# Fitting a nanobody to an alanine-rich helix and a strand edge

How does a binder grip a surface that offers so few large side chains? This site on a DUF6303 family protein from Streptomyces includes a helix whose face is largely alanine. Beside it runs a strand with an exposed phenylalanine and backbone groups free to hydrogen bond, and charged residues lie around the rim. A binder has to suit shallow greasy patches and directional polar groups at once.

The target sequence is: MNARTLTAQFSSNGGAWRLYVVVPGAPDWPAFRWESTDSVPAVAERRAVLAALGFEPLAGAEWSWTEDSQDPDDDSTPPVLIAALPVREAVPV

The starting nanobody is: QVQLQESGGGLVQAGGSLRLSCAASGSLGSNYLRGWYRQAPGKEREFVATITSRGRIVYADSVKGRFTISRDNAKNTVYLQMNSLKPEDTAVYYCAVLEVTYSIHEDSKYYWGQGTQVTVSS

The predicted pose of the binder on its target:
């Protein structure tokens, strides 16, 4: 059986950054929401949060950014940025 | 509900060492990061090092090989051993606890210490 690859997403919601792991079939997803919007959390900090959630990036993976509209059916609404990263469940230390 | 107390900051010459401590009191959740952030004057706060409740350690690239994070669960304390200090390491160092959730609808919790000054002279 192949190791299961999931997607972590990192986006701003309501002026604060959030990182979560999309778990297909689950009623809700592991998540963390930063309190401040002064700066974009650094990649190392996102990696630390992923580890606390029980996940790790696939080897060599990097965050991939996508731009969309706040209302995806209305391109005149403000842009939103979403980053994605392939992850897997971390091996216990 | 969680209170954090830092100690161990001070003035040191470049190339020197300091050891920071952060004792926590109160209840921690089951999944969290404990660690250190720092902020130099006129700059944004930056991530330094964390250890997860499960023991995973992550360092910022700028400190790898020089700083070591560790914990003592009996004392509910984390430590940051800082070696080969450089003037660029001068900052207020903040101890932190960040709790993760299992729901995108729950607010995450942050706890911050009051900070300890580290000054590295050339």
């Amino acid at each position: 059986m192949n190791a299961r690859t999931l997607t972590a997403q990192f986006s701003s919601n309501g002026g604060a950054w959030r990182l979560y792991v999309v778990v297909p079939g689950a009623p809700d997803w592991p998540a963390f929401r930063w309190e401040s919007t002064d700066s974009v959390p650094a990649v190392a900090e996102r990696r630390a949060v992923l580890a606390a959630l029980g996940f790790e990036p696939l080897a060599g993976a990097e965050w991939s950014w996508t731009e969309d509209s706040q209302d995806p059916d209305d391109d005149s609404t403000p842009p939103v940025l979403i980053a994605a990263l392939p992850v897997r469940e971390a091996v216990p230390v | 509900q969680v209170q954090l107390q830092e100690s161990g900051g001070g003035l040191v010459q470049a190339g020197g060492s300091l050891r920071l401590s952060c004792a926590a009191s109160g209840s921690l959740g089951s999944n969290y990061l404990r660690g250190w952030y720092r902020q130099a004057p006129g700059k944004e706060r930056e991530f330094v090092a964390t250890i997860t409740s499960r023991g995973r350690i992550v360092y910022a690239d700028s400190v790898k090989g020089r700083f070591t994070i560790s914990r003592d669960n009996a004392k509910n304390t984390v430590y940051l051993q800082m070696n080969s200090l450089k003037p660029e390491d001068t900052a207020v160092y903040y101890c932190a606890v960040l709790e993760v959730t299992y729901s995108i609808h729950e607010d995450s919790k942050y706890y911050w210490g009051q900070g300890t000054q580290v000054t590295v002279s050339s």

All structures and outcomes here come from computer prediction, with nothing measured at the bench. Residues are numbered sequentially along each chain, not by an antibody scheme.

At the start, the nanobody's CDR1, CDR2 and framework cover the target's helix, while CDR3 follows the strand and the loop before it. Each trial makes substitutions in the incumbent, the best nanobody so far, and is judged against it.

## 1. Y59->F/S108->K

With Y59->F in CDR2 and S108->K in CDR3, the modelled interaction gets much weaker, and no reliable pose emerges. Y59 only grazes the target's A44, whereas S108 sits against target F32 and R33 and hydrogen bonds to the R33 backbone. A long, positive lysine beside that arginine is a plausible culprit, though neither substitution is tested alone.

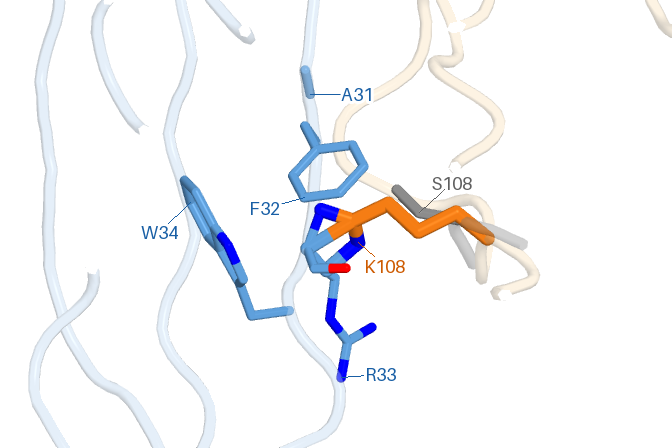
S108->K beside target A31, F32, R33 and W34, with the old side chain in gray, the new one in orange and the target in blue. Here and below, any dashes link polar atoms that lie close in one sampled model; only those that persist from model to model count as bonds in the text.

## 2. R56->T/Y110->S

Shortening CDR2's R56 to threonine and CDR3's Y110 to serine leaves predicted binding about level, and the incumbent stays. T56 still meets target A51 but loses V93 and the hydrogen bond to the V91 backbone. S110 gives up tyrosine's packing and backbone hydrogen bonds along target F32 to E35, while binder V58 picks up target A44. Those lost contacts may be worth less than they look.

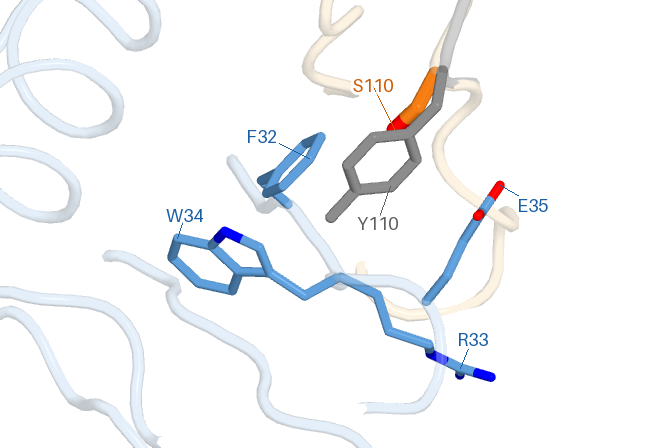
Y110->S with target F32, R33, W34 and E35.

## 3. V58->R/S103->D

This pair is expected to hurt badly, and the complex cannot be placed with confidence. CDR2's V58 rests on target A48, and CDR3's S103 hydrogen bonds to target D28. Either replacement could bring like charges together: arginine near the target's R47, aspartate beside its D28.

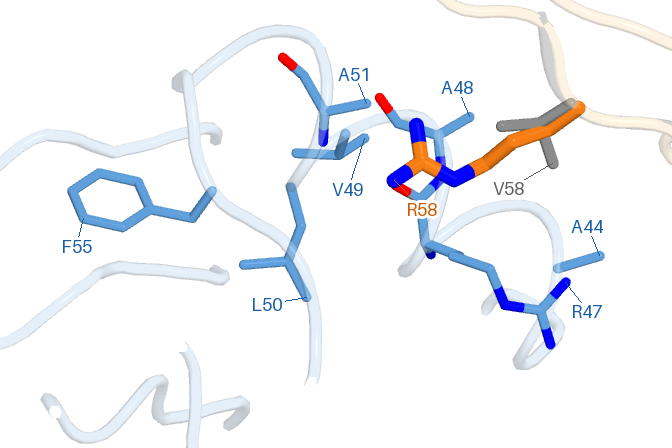
V58->R, laid onto the earlier design's pose, with target residues including A44, R47, A48 and A51.

## 4. Y32->F/R54->S/S108->I/Y110->N

These substitutions span all three CDRs and make the modelled interaction far weaker, with no dependable pose. Y32 and R54 are marginal to the interface, but S108 and Y110 both lie along the target's strand. Isoleucine removes the hydroxyl at 108 and adds bulk, so that spot may need a small polar residue, though the blame cannot be separated.

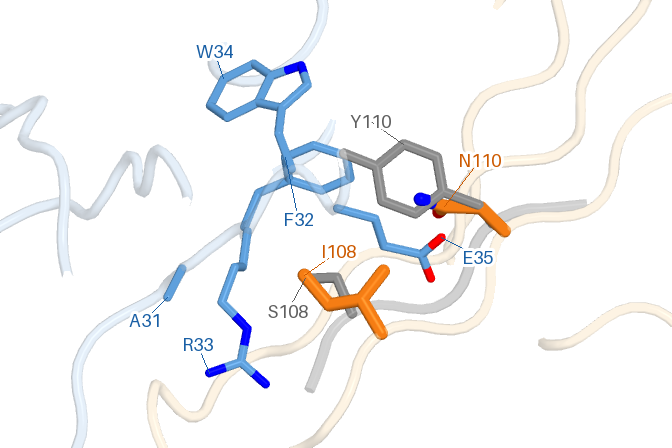
Y110->N and S108->I along target A31 to E35.

## 5. Y32->I/L33->Q

Changing these CDR1 neighbors causes a large drop in predicted binding and leaves the pose unresolved. Y32 merely brushes target A52, while L33 lies on target A48, V49 and A52. Glutamine would bring a polar amide to methyl groups that cannot hydrogen bond with it, although Y32->I may contribute too.

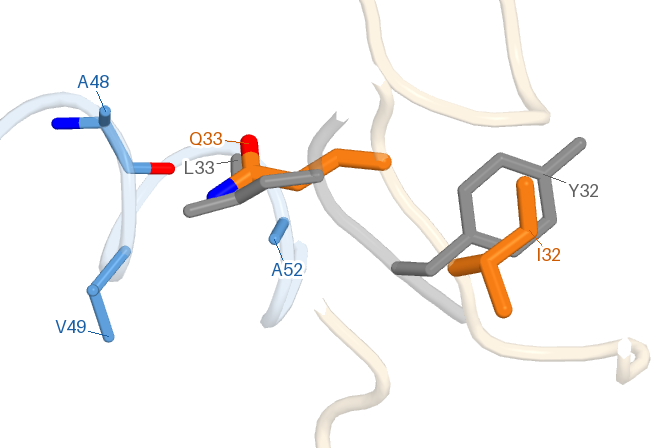
L33->Q and Y32->I near target A48, V49 and A52.

## 6. L33->A

With alanine at this CDR1 position, the modelled interaction gets stronger, and the variant becomes the incumbent. Leucine's packing on target A48, V49 and A52 shrinks to a light touch on the alanines, and binder T50 now settles onto target A48. One reading is that a smaller side chain, still nonpolar, lets the surrounding surface fit the helix better.

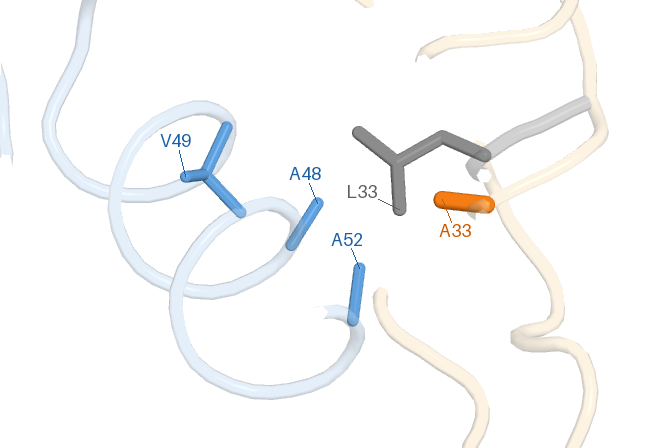
L33->A facing target A48, V49 and A52.

## 7. K109->E

Reversing this CDR3 charge is expected to hurt, so lysine stays. Both side chains only skim the target's F32, and the contacts do not explain the loss.

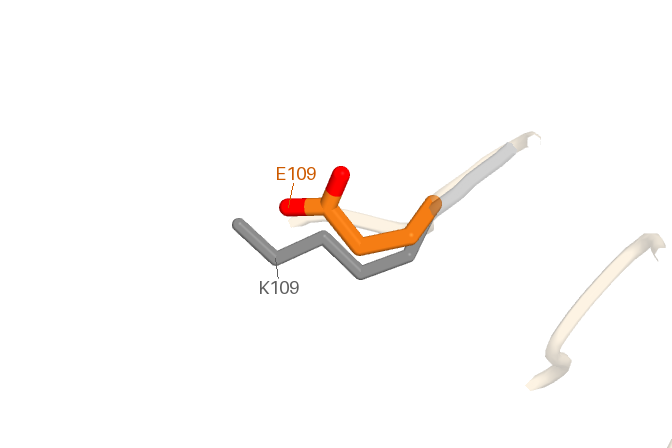
K109->E, with no target residue close enough to be drawn.

## 8. L98->V/T101->F/H105->K/Y110->F

Predicted binding falls steeply with this CDR3 set, and no credible pose remains. In the incumbent, L98 and Y110 lean on target F32, T101 hydrogen bonds to the target's A31 backbone, and H105 is peripheral. Valine shortens the reach toward F32, and the phenylalanines remove hydroxyls near the strand. Any of these could matter.

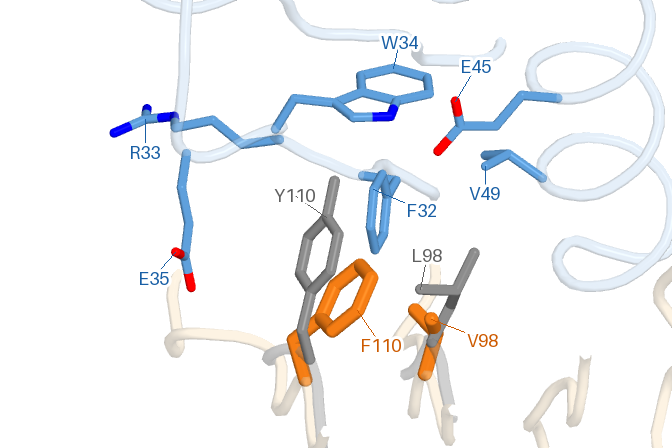
Y110->F and L98->V, laid onto the earlier design's pose, with target F32 to E35, E45 and V49.

## 9. Y32->K/G55->Q/V58->L/Y102->D

The modelled interaction becomes much weaker, and the pose is uncertain. Of these binder positions, only V58 packs firmly, against target R47 and A48. Leucine might crowd the helix there, or D102 might repel the target's nearby D28, but the trial isolates neither idea.

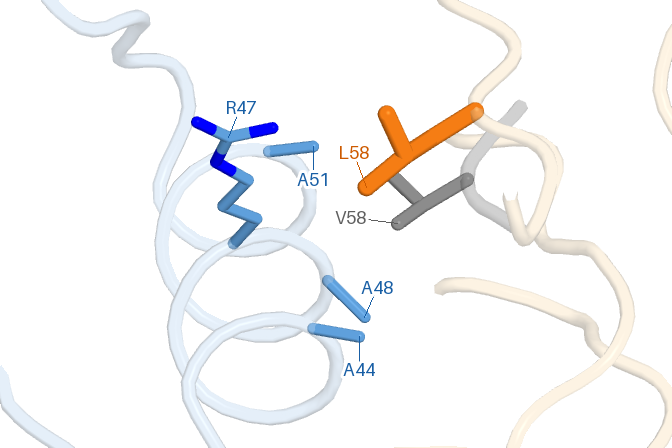
V58->L beside target A44, R47, A48 and A51.

## 10. N31->F/Y110->S

Pairing N31->F in CDR1 with Y110->S weakens the modelled interaction. Neither new residue keeps a steady contact, and the pose shifts. Framework Y37 loses its hydrogen bond to target E45 and moves onto A48, while binder F47 trades target A44 for R47. Since Y110->S was tolerated in trial 2, suspicion leans toward F31, but the backgrounds differ.

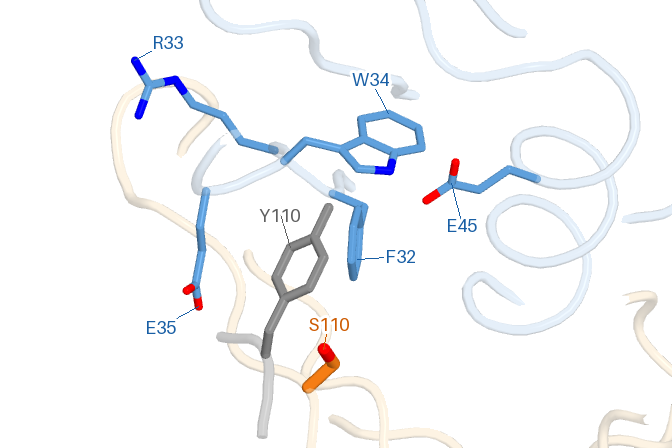
Y110->S with target F32 to E35 and E45.

## 11. L98->M/I104->Q

These CDR3 substitutions are expected to hurt. M98 keeps target F32 and also reaches V49. Q104 makes new hydrogen bonds involving target W29 and R33, but loses isoleucine's packing on Y20 and A31 and its backbone bonds to R18 and D28. The polar gains may not repay the loss of that hydrophobic fit.

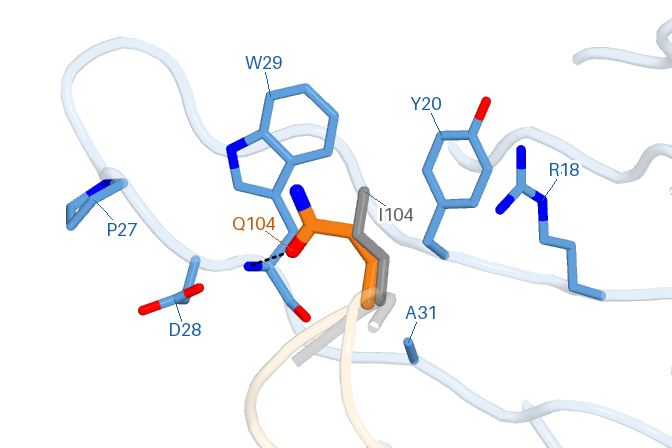
I104->Q among target R18, Y20, P27, D28, W29 and A31.

## 12. T52->V/R56->Y/Y102->W/Y110->L

This combination sharply weakens predicted binding and yields no trustworthy pose. In CDR2, valine removes T52's hydroxyl beside target A51 and A52, and tyrosine cannot reproduce R56's salt bridge to target E56. In CDR3, position 102 grows bulkier by the target's loop and 110 loses its ring. No single cause stands out.

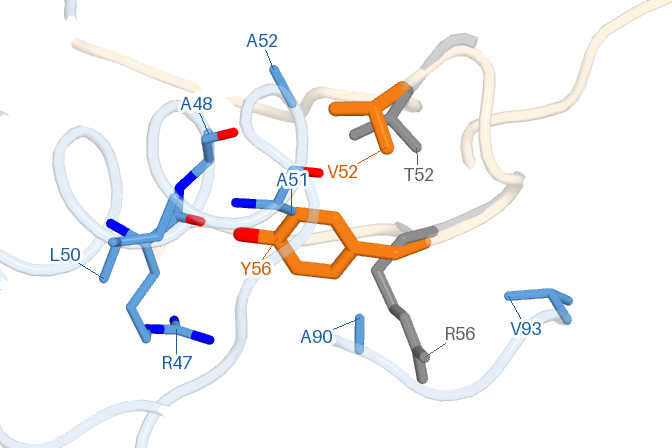
R56->Y and T52->V, laid onto the earlier design's pose, with target residues including A48, A51, A52 and V93.

## 13. R34->E/T52->S/Y102->P/H105->N

The modelled interaction gets stronger, and all four substitutions join the incumbent. CDR1's position 34 makes no steady contact before or after, and S52 keeps target A51 while releasing A52. P102 and N105 stay on the fringe of the target's loop. Nearby, binder S103 now packs against target D28, and the backbone pairing with target W29 passes from S103 to I104. Proline may help shape CDR3, but the credit belongs to the group.

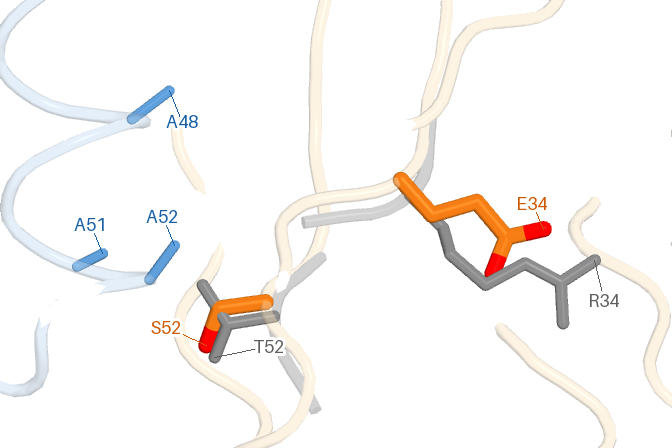
T52->S and R34->E with target A48, A51 and A52.

## 14. Y59->F/Y110->S

Together these are expected to help, and both are carried forward. F59 lightly touches target A44 and R47. S110 trades tyrosine's packing on target F32 and W34 for a glancing contact with F32, and binder R56 loses its salt bridge to target E56. These contacts do not account for the gain. Y110->S has now accompanied neutral, weaker and stronger predictions, so context seems to matter.

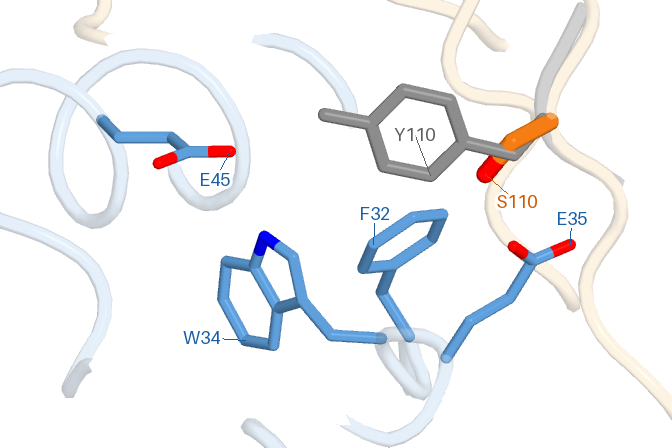
Y110->S near target F32, W34, E35 and E45.

## 15. E99->R/V100->Y

A large loss in predicted binding follows this CDR3 pair, with no convincing pose. E99 hardly meets the target, but V100 nestles among target F32, A52 and L53, where strand meets helix. Tyrosine is probably too large for that space, although the charge reversal could also play a part.

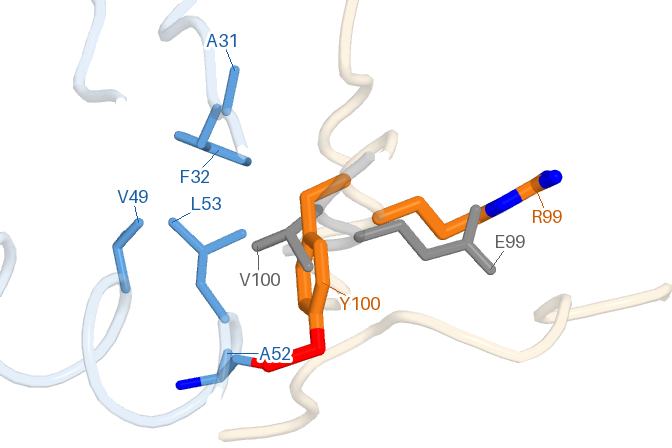
V100->Y and E99->R with target A31, F32, V49, A52 and L53.

## 16. L98->I/S103->T

Though chemically conservative, these CDR3 substitutions make the modelled interaction much weaker. I98 retains target F32 and adds A52, and binder K64 no longer sits close to the like-charged target R47. T103 still packs on target D28 but loses serine's hydrogen bond to it. That bond may be important, or branching next to the backbone at either position may strain the loop.

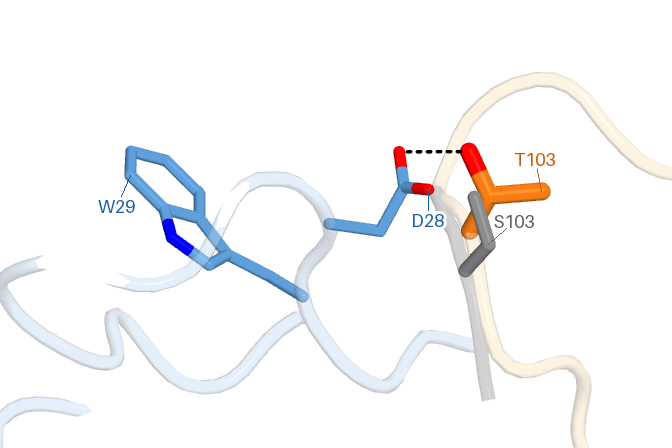
S103->T beside target D28 and W29.

## 17. K109->E

On the current incumbent, this charge reversal makes no appreciable difference to predicted binding and is not kept. Again, either residue only grazes target F32. The contacts give no reason why the penalty of trial 7 is absent here.

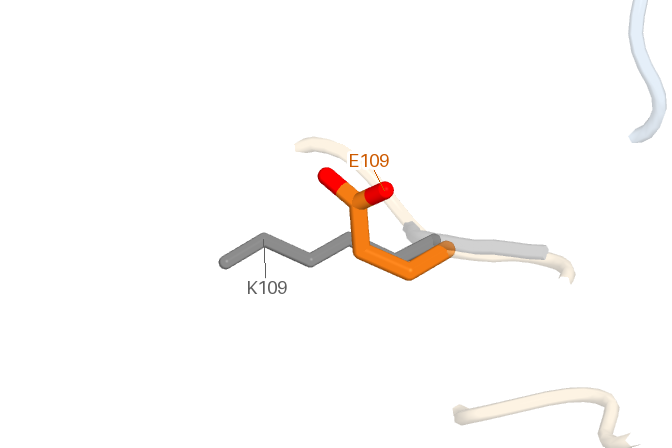
K109->E, shown without target residues because none lies close enough.

## 18. T101->W

Tryptophan at this CDR3 position is expected to hurt greatly. The main-chain pairing with target A31 survives, but threonine's additional hydrogen bond to that backbone disappears. Binder S103 also stops packing on target D28, while I104 gains a backbone bond to it. With only one substitution made, the likely lesson is that this strand edge suits a small hydroxyl side chain better than a bulky ring.

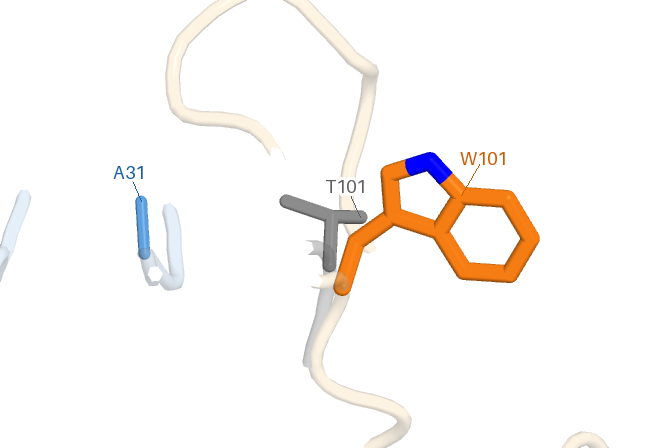
T101->W next to target A31.

## What this target wants from a binder

The best design is the incumbent from trial 14, carrying L33->A/R34->E/T52->S/Y59->F/Y102->P/H105->N/Y110->S. Its predicted binding is far stronger than that of the start, and its interface is modelled with confidence.

Its sequence is: QVQLQESGGGLVQAGGSLRLSCAASGSLGSNYAEGWYRQAPGKEREFVATISSRGRIVFADSVKGRFTISRDNAKNTVYLQMNSLKPEDTAVYYCAVLEVTPSINEDSKSYWGQGTQVTVSS

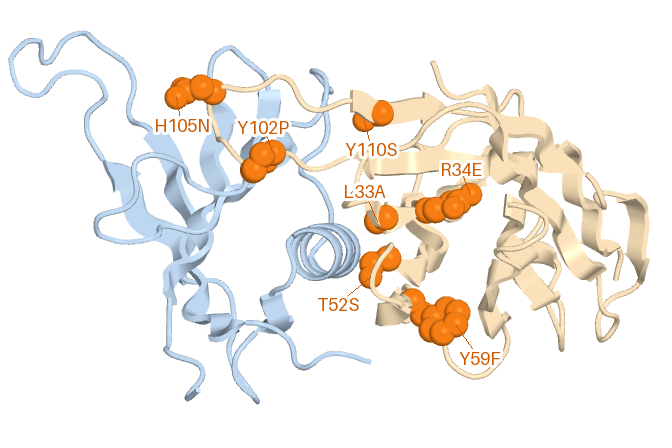
The whole final complex, with the target in pale blue, the binder in pale orange and side chains that differ from the start as orange spheres.

Against the target's helix, the predictions favor compact side chains. Alanine at binder position 33 is the clearest case, with T50, S52 and V58 lying on the same face. Framework Y37 hydrogen bonds to target E45, F47 covers the helix beside it, and E44 bonds to target S39, though none of these framework residues is varied here.

Along the strand and loop, the predictions favor keeping CDR3's mix of hydrophobic and small polar residues. Binder L98 and V100 pack on target F32, and I104 on target R18, Y20 and A31. Binder T101, S103 and S108 hydrogen bond to the target's A31 backbone, D28 and R33 backbone, respectively. Only T101 is tested alone, so the case for the others is less direct.

The predictions argue against large rings at 100 and 101, long polar side chains on the hydrophobic patches, and like charges beside target D28, R33 or R47, although most of that evidence comes from combined substitutions. They also show that extra contacts need not mean a better fit, since the best design does without the bulk of both L33 and Y110.